Side-chain changes in a nanobody against a Lactiplantibacillus DUF2969 protein

The target is a DUF2969 domain-containing protein from Lactiplantibacillus.

Target sequence: MARKDKAISVTLNETKVNGQPVTEVLIGKQVIGQVTQVGERFEAEMVSDNQPFAHTKSFDESLQEILSAYHLHKG

Starting nanobody, numbered sequentially along its chain: EVQLVESGGGVVQPGGSLRLSCAASGFTLSSYDTYWYRQAAGIERELIAYITRGGTIKYVDSVKGRFTISRDNSENTMYLQMNSLRAEDTGLYYCARLELVYNPGDNTLDVYLHWGQGTLVTVSS

Co-folded model of the target and the binder:
């Protein structure tokens, strides 16, 4: 039997950088990462790294990568 | 319905090994990021390792080199191989799965974790 607990709420802010759609991922007012669509694929980036660390087939996969990486560091 | 069932815990001596299993049902394990946590008495649960749906694996420093996470998609089961066990590894071990719930209207996501009931690991001489 699984328990289900709410861990956090995030806000998504859609914008453009150099003409590319970018979705910022925020906790409160702090941007923790972003997802960029590149063609048919998506790139996940943590705000601390300024470069992609994951390349995925869907937006949801990239979002989950950011959340998992954030969760591990905030522990 | 979503279920996670941990097994494989037990009593071992320091330096010993155990392999934990997390059997998933109600969802396909490889379609989600999944996690191993542990909880010692009187302490909050701590994340110790995870595997993403894309296959990326990460560990906290305290278990790196001793613990190995893996996944068998044909059995819909995640594993944690624990080697060189120490007294401080004693605790209740859980597996968990992430769920995202989108809230239309304010463009927010609630992040949930689904937990199993845990399996007890005791490292003692």
């Amino acid at each position: 039997m699984a328990r289900k607990d709410k861990a956090i709420s995030v806000t998504l802010n859609e914008t453009k950088v150099n003409g590319q759609p970018v979705t910022e991922v925020l906790i409160g007012k702090q941007v923790i990462g972003q997802v960029t669509q590149v063609g048919e694929r998506f790139e996940a980036e943590m705000v601390s790294d300024n470069q992609p660390f994951a390349h995925t087939k869907s937006f949801d996969e990239s979002l989950q990568e950011i959340l998992s990486a954030y969760h591990l560091h905030k522990g | 319905e979503v279920q996670l069932v941990e097994s494989g815990g037990g009593v071992v001596q320091p330096g010993g090994s155990l392999r934990l299993s997390c059997a998933a049902s109600g969802f396909t394990l490889s379609s989600y990021d999944t996690y191993w946590y542990r909880q010692a008495a009187g302490i909050e649960r701590e994340l110790i390792a995870y595997i993403t749906r894309g296959g990326t694996i990460k560990y906290v420093d305290s278990v790196k080199g001793r613990f190995t996470i893996s996944r068998d998609n044909s059995e819909n089961t995640m594993y944690l191989q624990m080697n060189s066990l120490r007294a401080e590894d004693t605790g209740l071990y859980y597996c968990a799965r992430l769920e995202l719930v989108y809230n239309p209207g304010d463009n927010t996501l609630d992040v949930y974790l689904h937990w199993g009931q845990g399996t007890l690991v005791t490292v003692s001489s």

All structures and binding outcomes here are computed predictions, and none has been measured in an experiment.

The first mutant carries N107P in CDR3, and predicted affinity rises. The asparagine's side-chain hydrogen bond to target L12 disappears, but proline keeps the backbone pairing with that strand residue. Elsewhere, binder Y102 gains a hydrogen bond and packing with target D60, while binder Y37 loses its bond to target H71. Proline may stiffen the loop in a shape suited to pairing. This mutant becomes the parent.

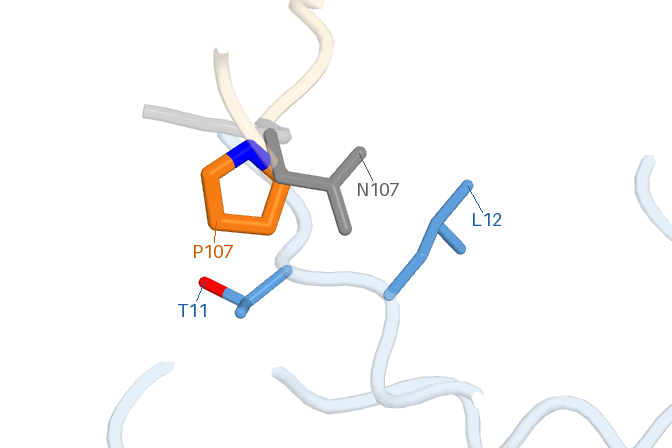
N107P beside target T11 and L12, with the old side chain gray, the new one orange and target residues blue. Only one of the repeated predictions is pictured each time, with dashes for its possible hydrogen bonds; the description keeps to bonds found in a majority of the models.

With T56G/Y102F/L109P, computed binding goes down. Proline has no amide hydrogen to donate, and position 109 loses its backbone bond to target V10. The nearby pairing of binder P107 with target L12 goes too. F102, lacking a hydroxyl, leaves target D60 for F59, while T56 had little contact to lose. Disrupted strand pairing is a plausible cause, though it is not isolated.

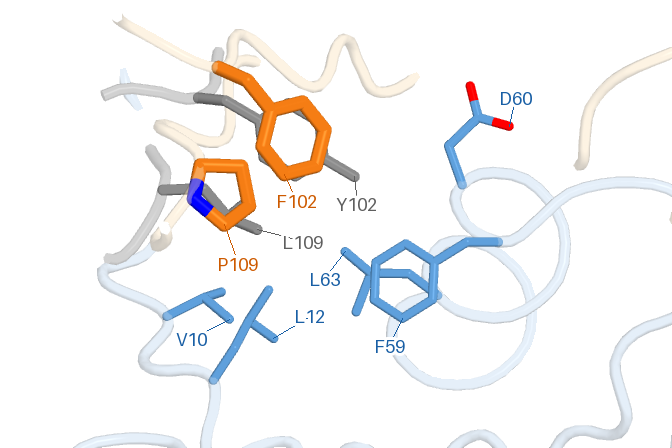
L109P and Y102F with target V10, L12, F59 and D60.

Y35Q/V111L/L113M comes out far behind in the prediction. In CDR1, the shorter glutamine loses tyrosine's hydrogen bond to S68 on the target helix. L111 and M113 preserve their backbone pairing, but M113 no longer rests against target A7, and binder L98 slips off target Q64. Several losses may add up here.

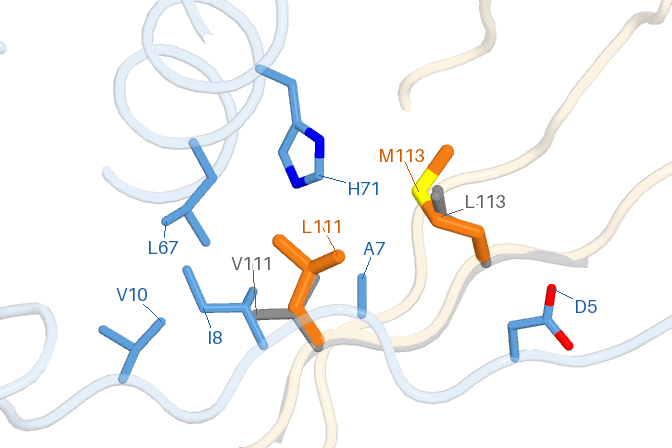
V111L and L113M with target D5, A7 and I8.

L100R/Y102F/Y112Q is expected to reduce affinity sharply. The mutant cannot be placed reliably on the target, so only the old contacts offer clues. In the parent, L100 lies against target L63 and Q64, Y102 bonds to target D60, and Y112 covers target K4, D5 and K6. Putting a charge beside a leucine while removing a hydroxyl and an aromatic ring could undermine all these sites.

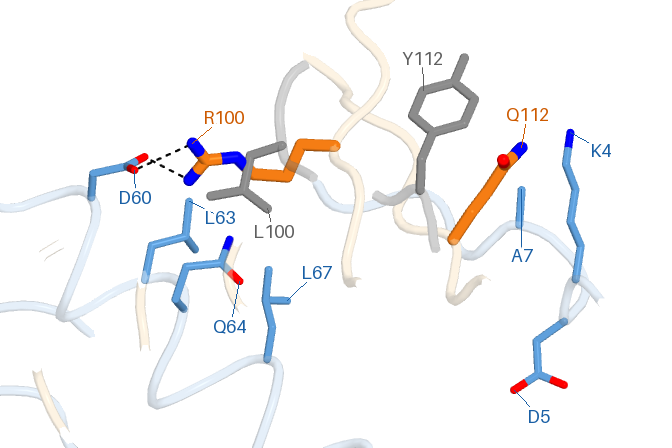
Y112Q and L100R with target K4, D5, L63 and Q64.

For T56R/P107G/V111P, predicted affinity falls steeply, and no dependable complex emerges. The parent's V111 pairs its backbone with target A7 and I8, an arrangement proline would probably disrupt. Glycine may also loosen the loop at 107, while T56 only grazed target E65.

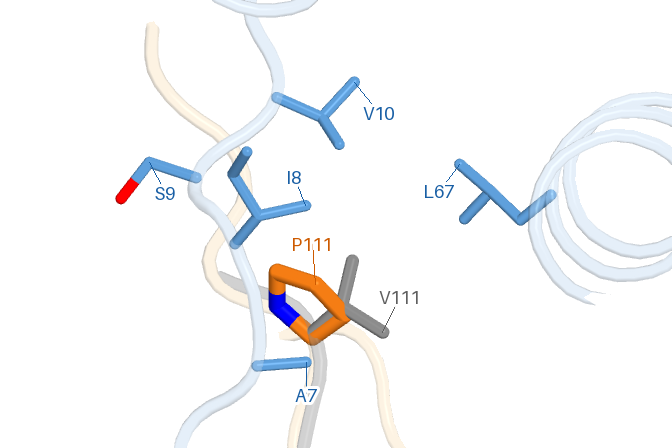
V111P with target A7, I8 and S9.

K58R leaves computed binding about the same. This CDR2 side chain moves from target L72 to F53, and binder Y37 gains contact with target H71. The changes appear to balance, and the parent still carries only N107P.

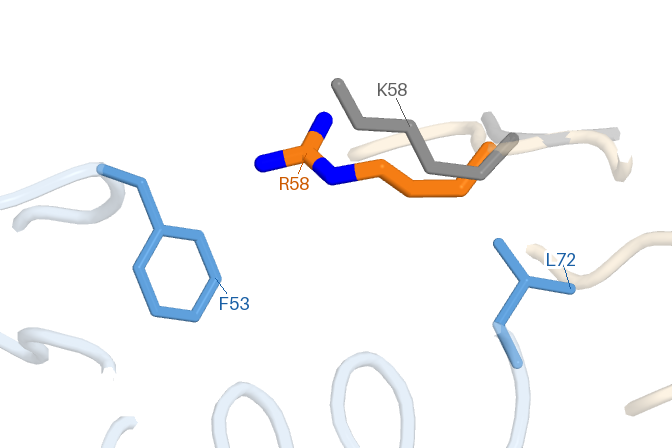
K58R with target F53 and L72.

Y50N/T52N/L109S is strongly disfavored by the calculation, which finds no convincing bound arrangement. In the parent's CDR2, Y50 covers target S68 and L72, and T52 hydrogen-bonds to target E65. L109 sits against target V10 and L12. Small polar residues at 50 and 109 would probably cover these largely nonpolar surfaces poorly.

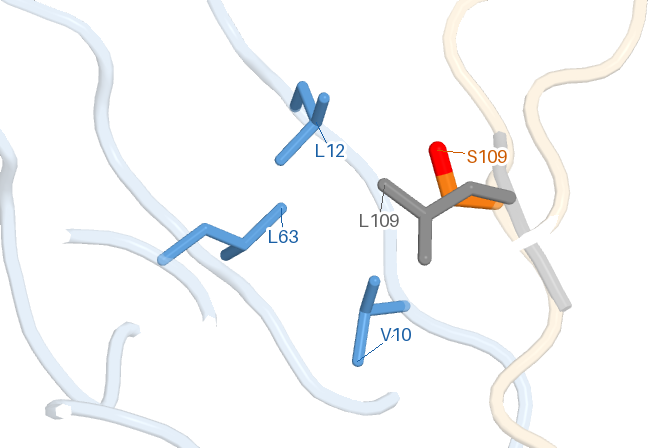
L109S with target V10, L12 and L63.

L98G/L109I/D110E comes out behind in the prediction. Isoleucine preserves the contacts at 109, but glycine has no side chain to lay against target Q64. E110 still touches target K6, yet loses aspartate's salt bridge to it and the hydrogen bond to target S9. The charge is unchanged, so the extra methylene may misplace the carboxylate.

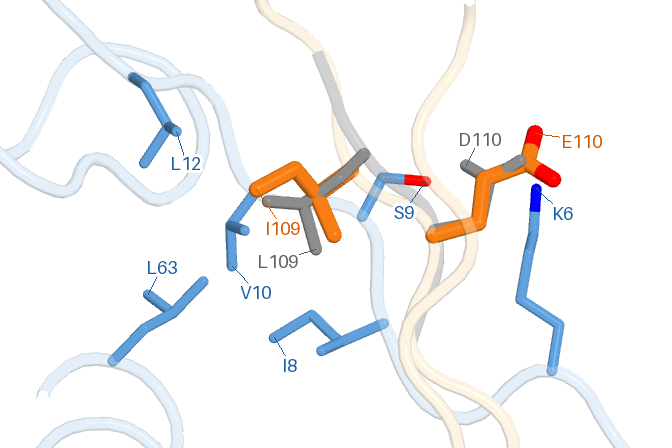
L109I and D110E with target K6, S9, V10 and L12.

With T108S, predicted affinity holds steady. Removing threonine's methyl group turns packing against target T11 into a glancing touch on V10 and T11, which suggests that this packing contributes little. The parent keeps threonine.

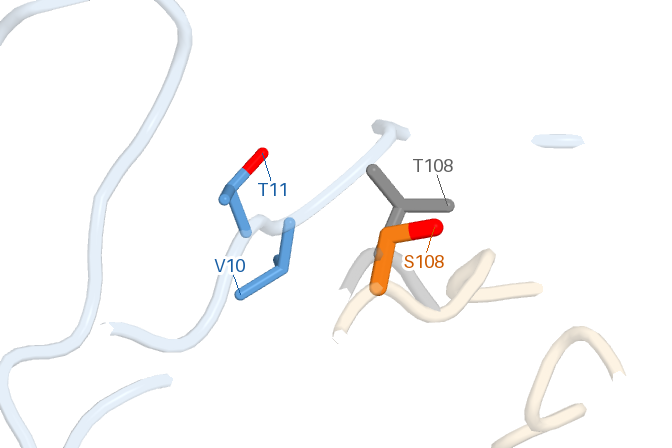
T108S with target V10 and T11.

L100E/D110V/Y112E sends computed binding far down, leaving the nanobody's placement uncertain. Valine cannot reproduce D110's polar bonds to target K6 and S9. Glutamate replaces both the leucine beside target L63 and the ring lying over target K4 to K6. The nearby target lysines seem insufficient to compensate.

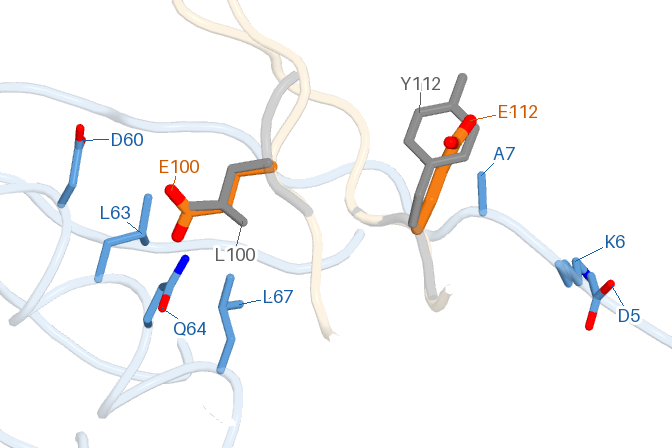
L100E and Y112E with target D5, K6, L63 and Q64.

P107G is expected to reduce affinity. The backbone bond to target L12 survives, but binder Y102, T108 and L109 lose their packing against target D60, T11 and L12, respectively. This single substitution supports the idea that proline helps by holding its neighbors in place, which flexible glycine would do less well.

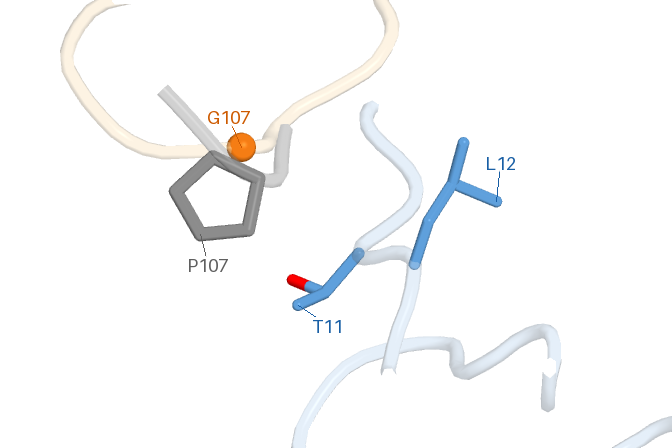
P107G with target T11 and L12.

The calculation disfavors L100H. Histidine meets target L63 and Q64 just as leucine does. Around it, binder L98 loses target Q64, while binder Y102 and V111 gain target L12 and L67, respectively. These contacts do not clearly explain the result, although a flat, polar ring may suit the helix surface less well than leucine.

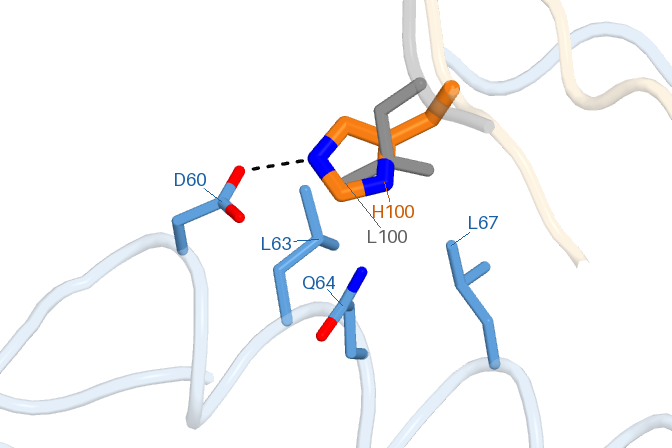
L100H with target D60, L63, Q64 and L67.

K58R/L98M/L113Y is expected to enhance affinity. The flexible M98 retains target Q64 and also reaches the hydrophobic L67. Y113 keeps the backbone bond to target D5 and the packing against A7, and R58 again shifts to target F53. Some packing is lost at binder T52, V60 and W115. Since K58R alone was neutral, the gain probably involves 98, 113 or both. This mutant becomes the parent.

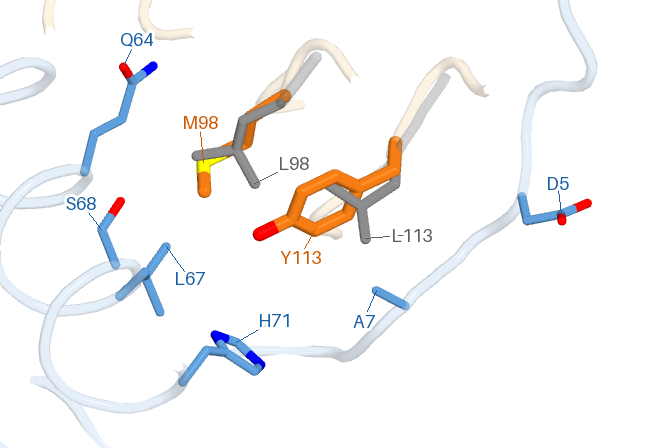
L113Y and L98M with target D5, A7, Q64 and L67.

Predicted affinity falls greatly with Y50H/P107T/Y113Q. Each new residue retains its predecessor's contacts, and H50 even adds target L72, so the contacts explain little. Losing proline's rigidity may contribute, as may repulsion from binder D33, which now lies close to target E65.

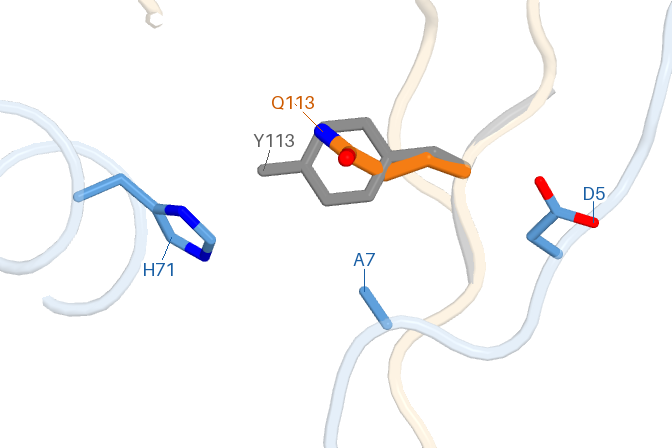
Y113Q with target D5, A7 and H71.

R58L/L109V/Y113A comes out level with the parent in the prediction. L58 trades target F53 for L72, and V109 keeps its strand contacts while adding target L63. A113 loses packing against target A7 but holds the backbone bond to D5. A large side chain at 113 thus seems dispensable, at least in this combination. The parent is unchanged.

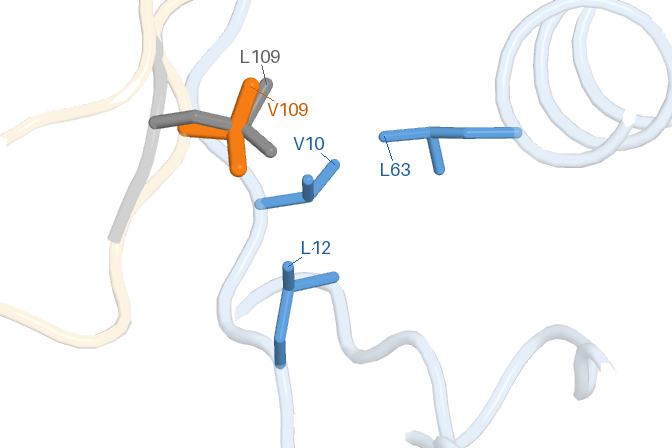
L109V with target V10, L12 and L63.

With D33F/T52S/T108S, computed binding goes up. In CDR1, D33 only brushed target Q64, whereas F33 spreads across E61, Q64 and E65 of the target helix. Binder Y50 also gains a hydrogen bond to E65. Both serines make only light contact, and T108S was neutral alone. Replacing an acid near target glutamates with a broad, uncharged ring is the likeliest explanation, although D33F is not tested separately. All three substitutions are kept.

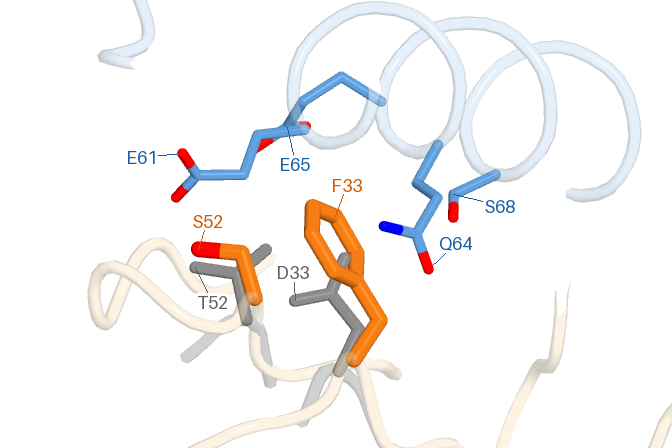
D33F and T52S with target E61, Q64, E65 and S68.

The best design overall combines D33F/T52S/K58R/L98M/N107P/T108S/L113Y and comes out far ahead of the starting nanobody in the prediction, with a confidently modelled interface.

Final sequence: EVQLVESGGGVVQPGGSLRLSCAASGFTLSSYFTYWYRQAAGIERELIAYISRGGTIRYVDSVKGRFTISRDNSENTMYLQMNSLRAEDTGLYYCARMELVYNPGDPSLDVYYHWGQGTLVTVSS

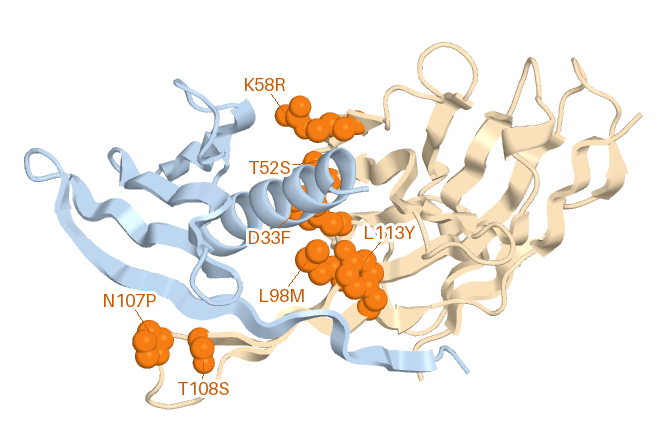
The whole final complex, with the target pale blue, the binder pale orange and side chains that differ from the start as orange spheres.

The predictions favor a binder whose CDR3 runs alongside the target's N-terminal strand, with binder positions 107, 109, 111 and 113 and framework W115 pairing through their backbones. Along this stretch, they favor proline at 107 and an aliphatic residue at 109 facing target V10 and L12. The best designs also retain V111, D110 for target K6 and S9, and the aromatic Y112, though these were only changed in combinations. Position 108 accepts serine or threonine, and 113 can vary in size.

Against the target helix, the predictions favor hydrophobic side chains: leucine at binder position 100 and, on the evidence of combined substitutions, phenylalanine at 33 and methionine at 98. Binder tyrosines 35, 50 and 102 supply hydrogen bonds to target S68, E65 and D60, respectively. The calculations argue directly against glycine at 107 and histidine at 100. Less directly, they warn against proline at 109 or 111, a charge at 100, an acid at 33, and trading the interface tyrosines for smaller polar residues.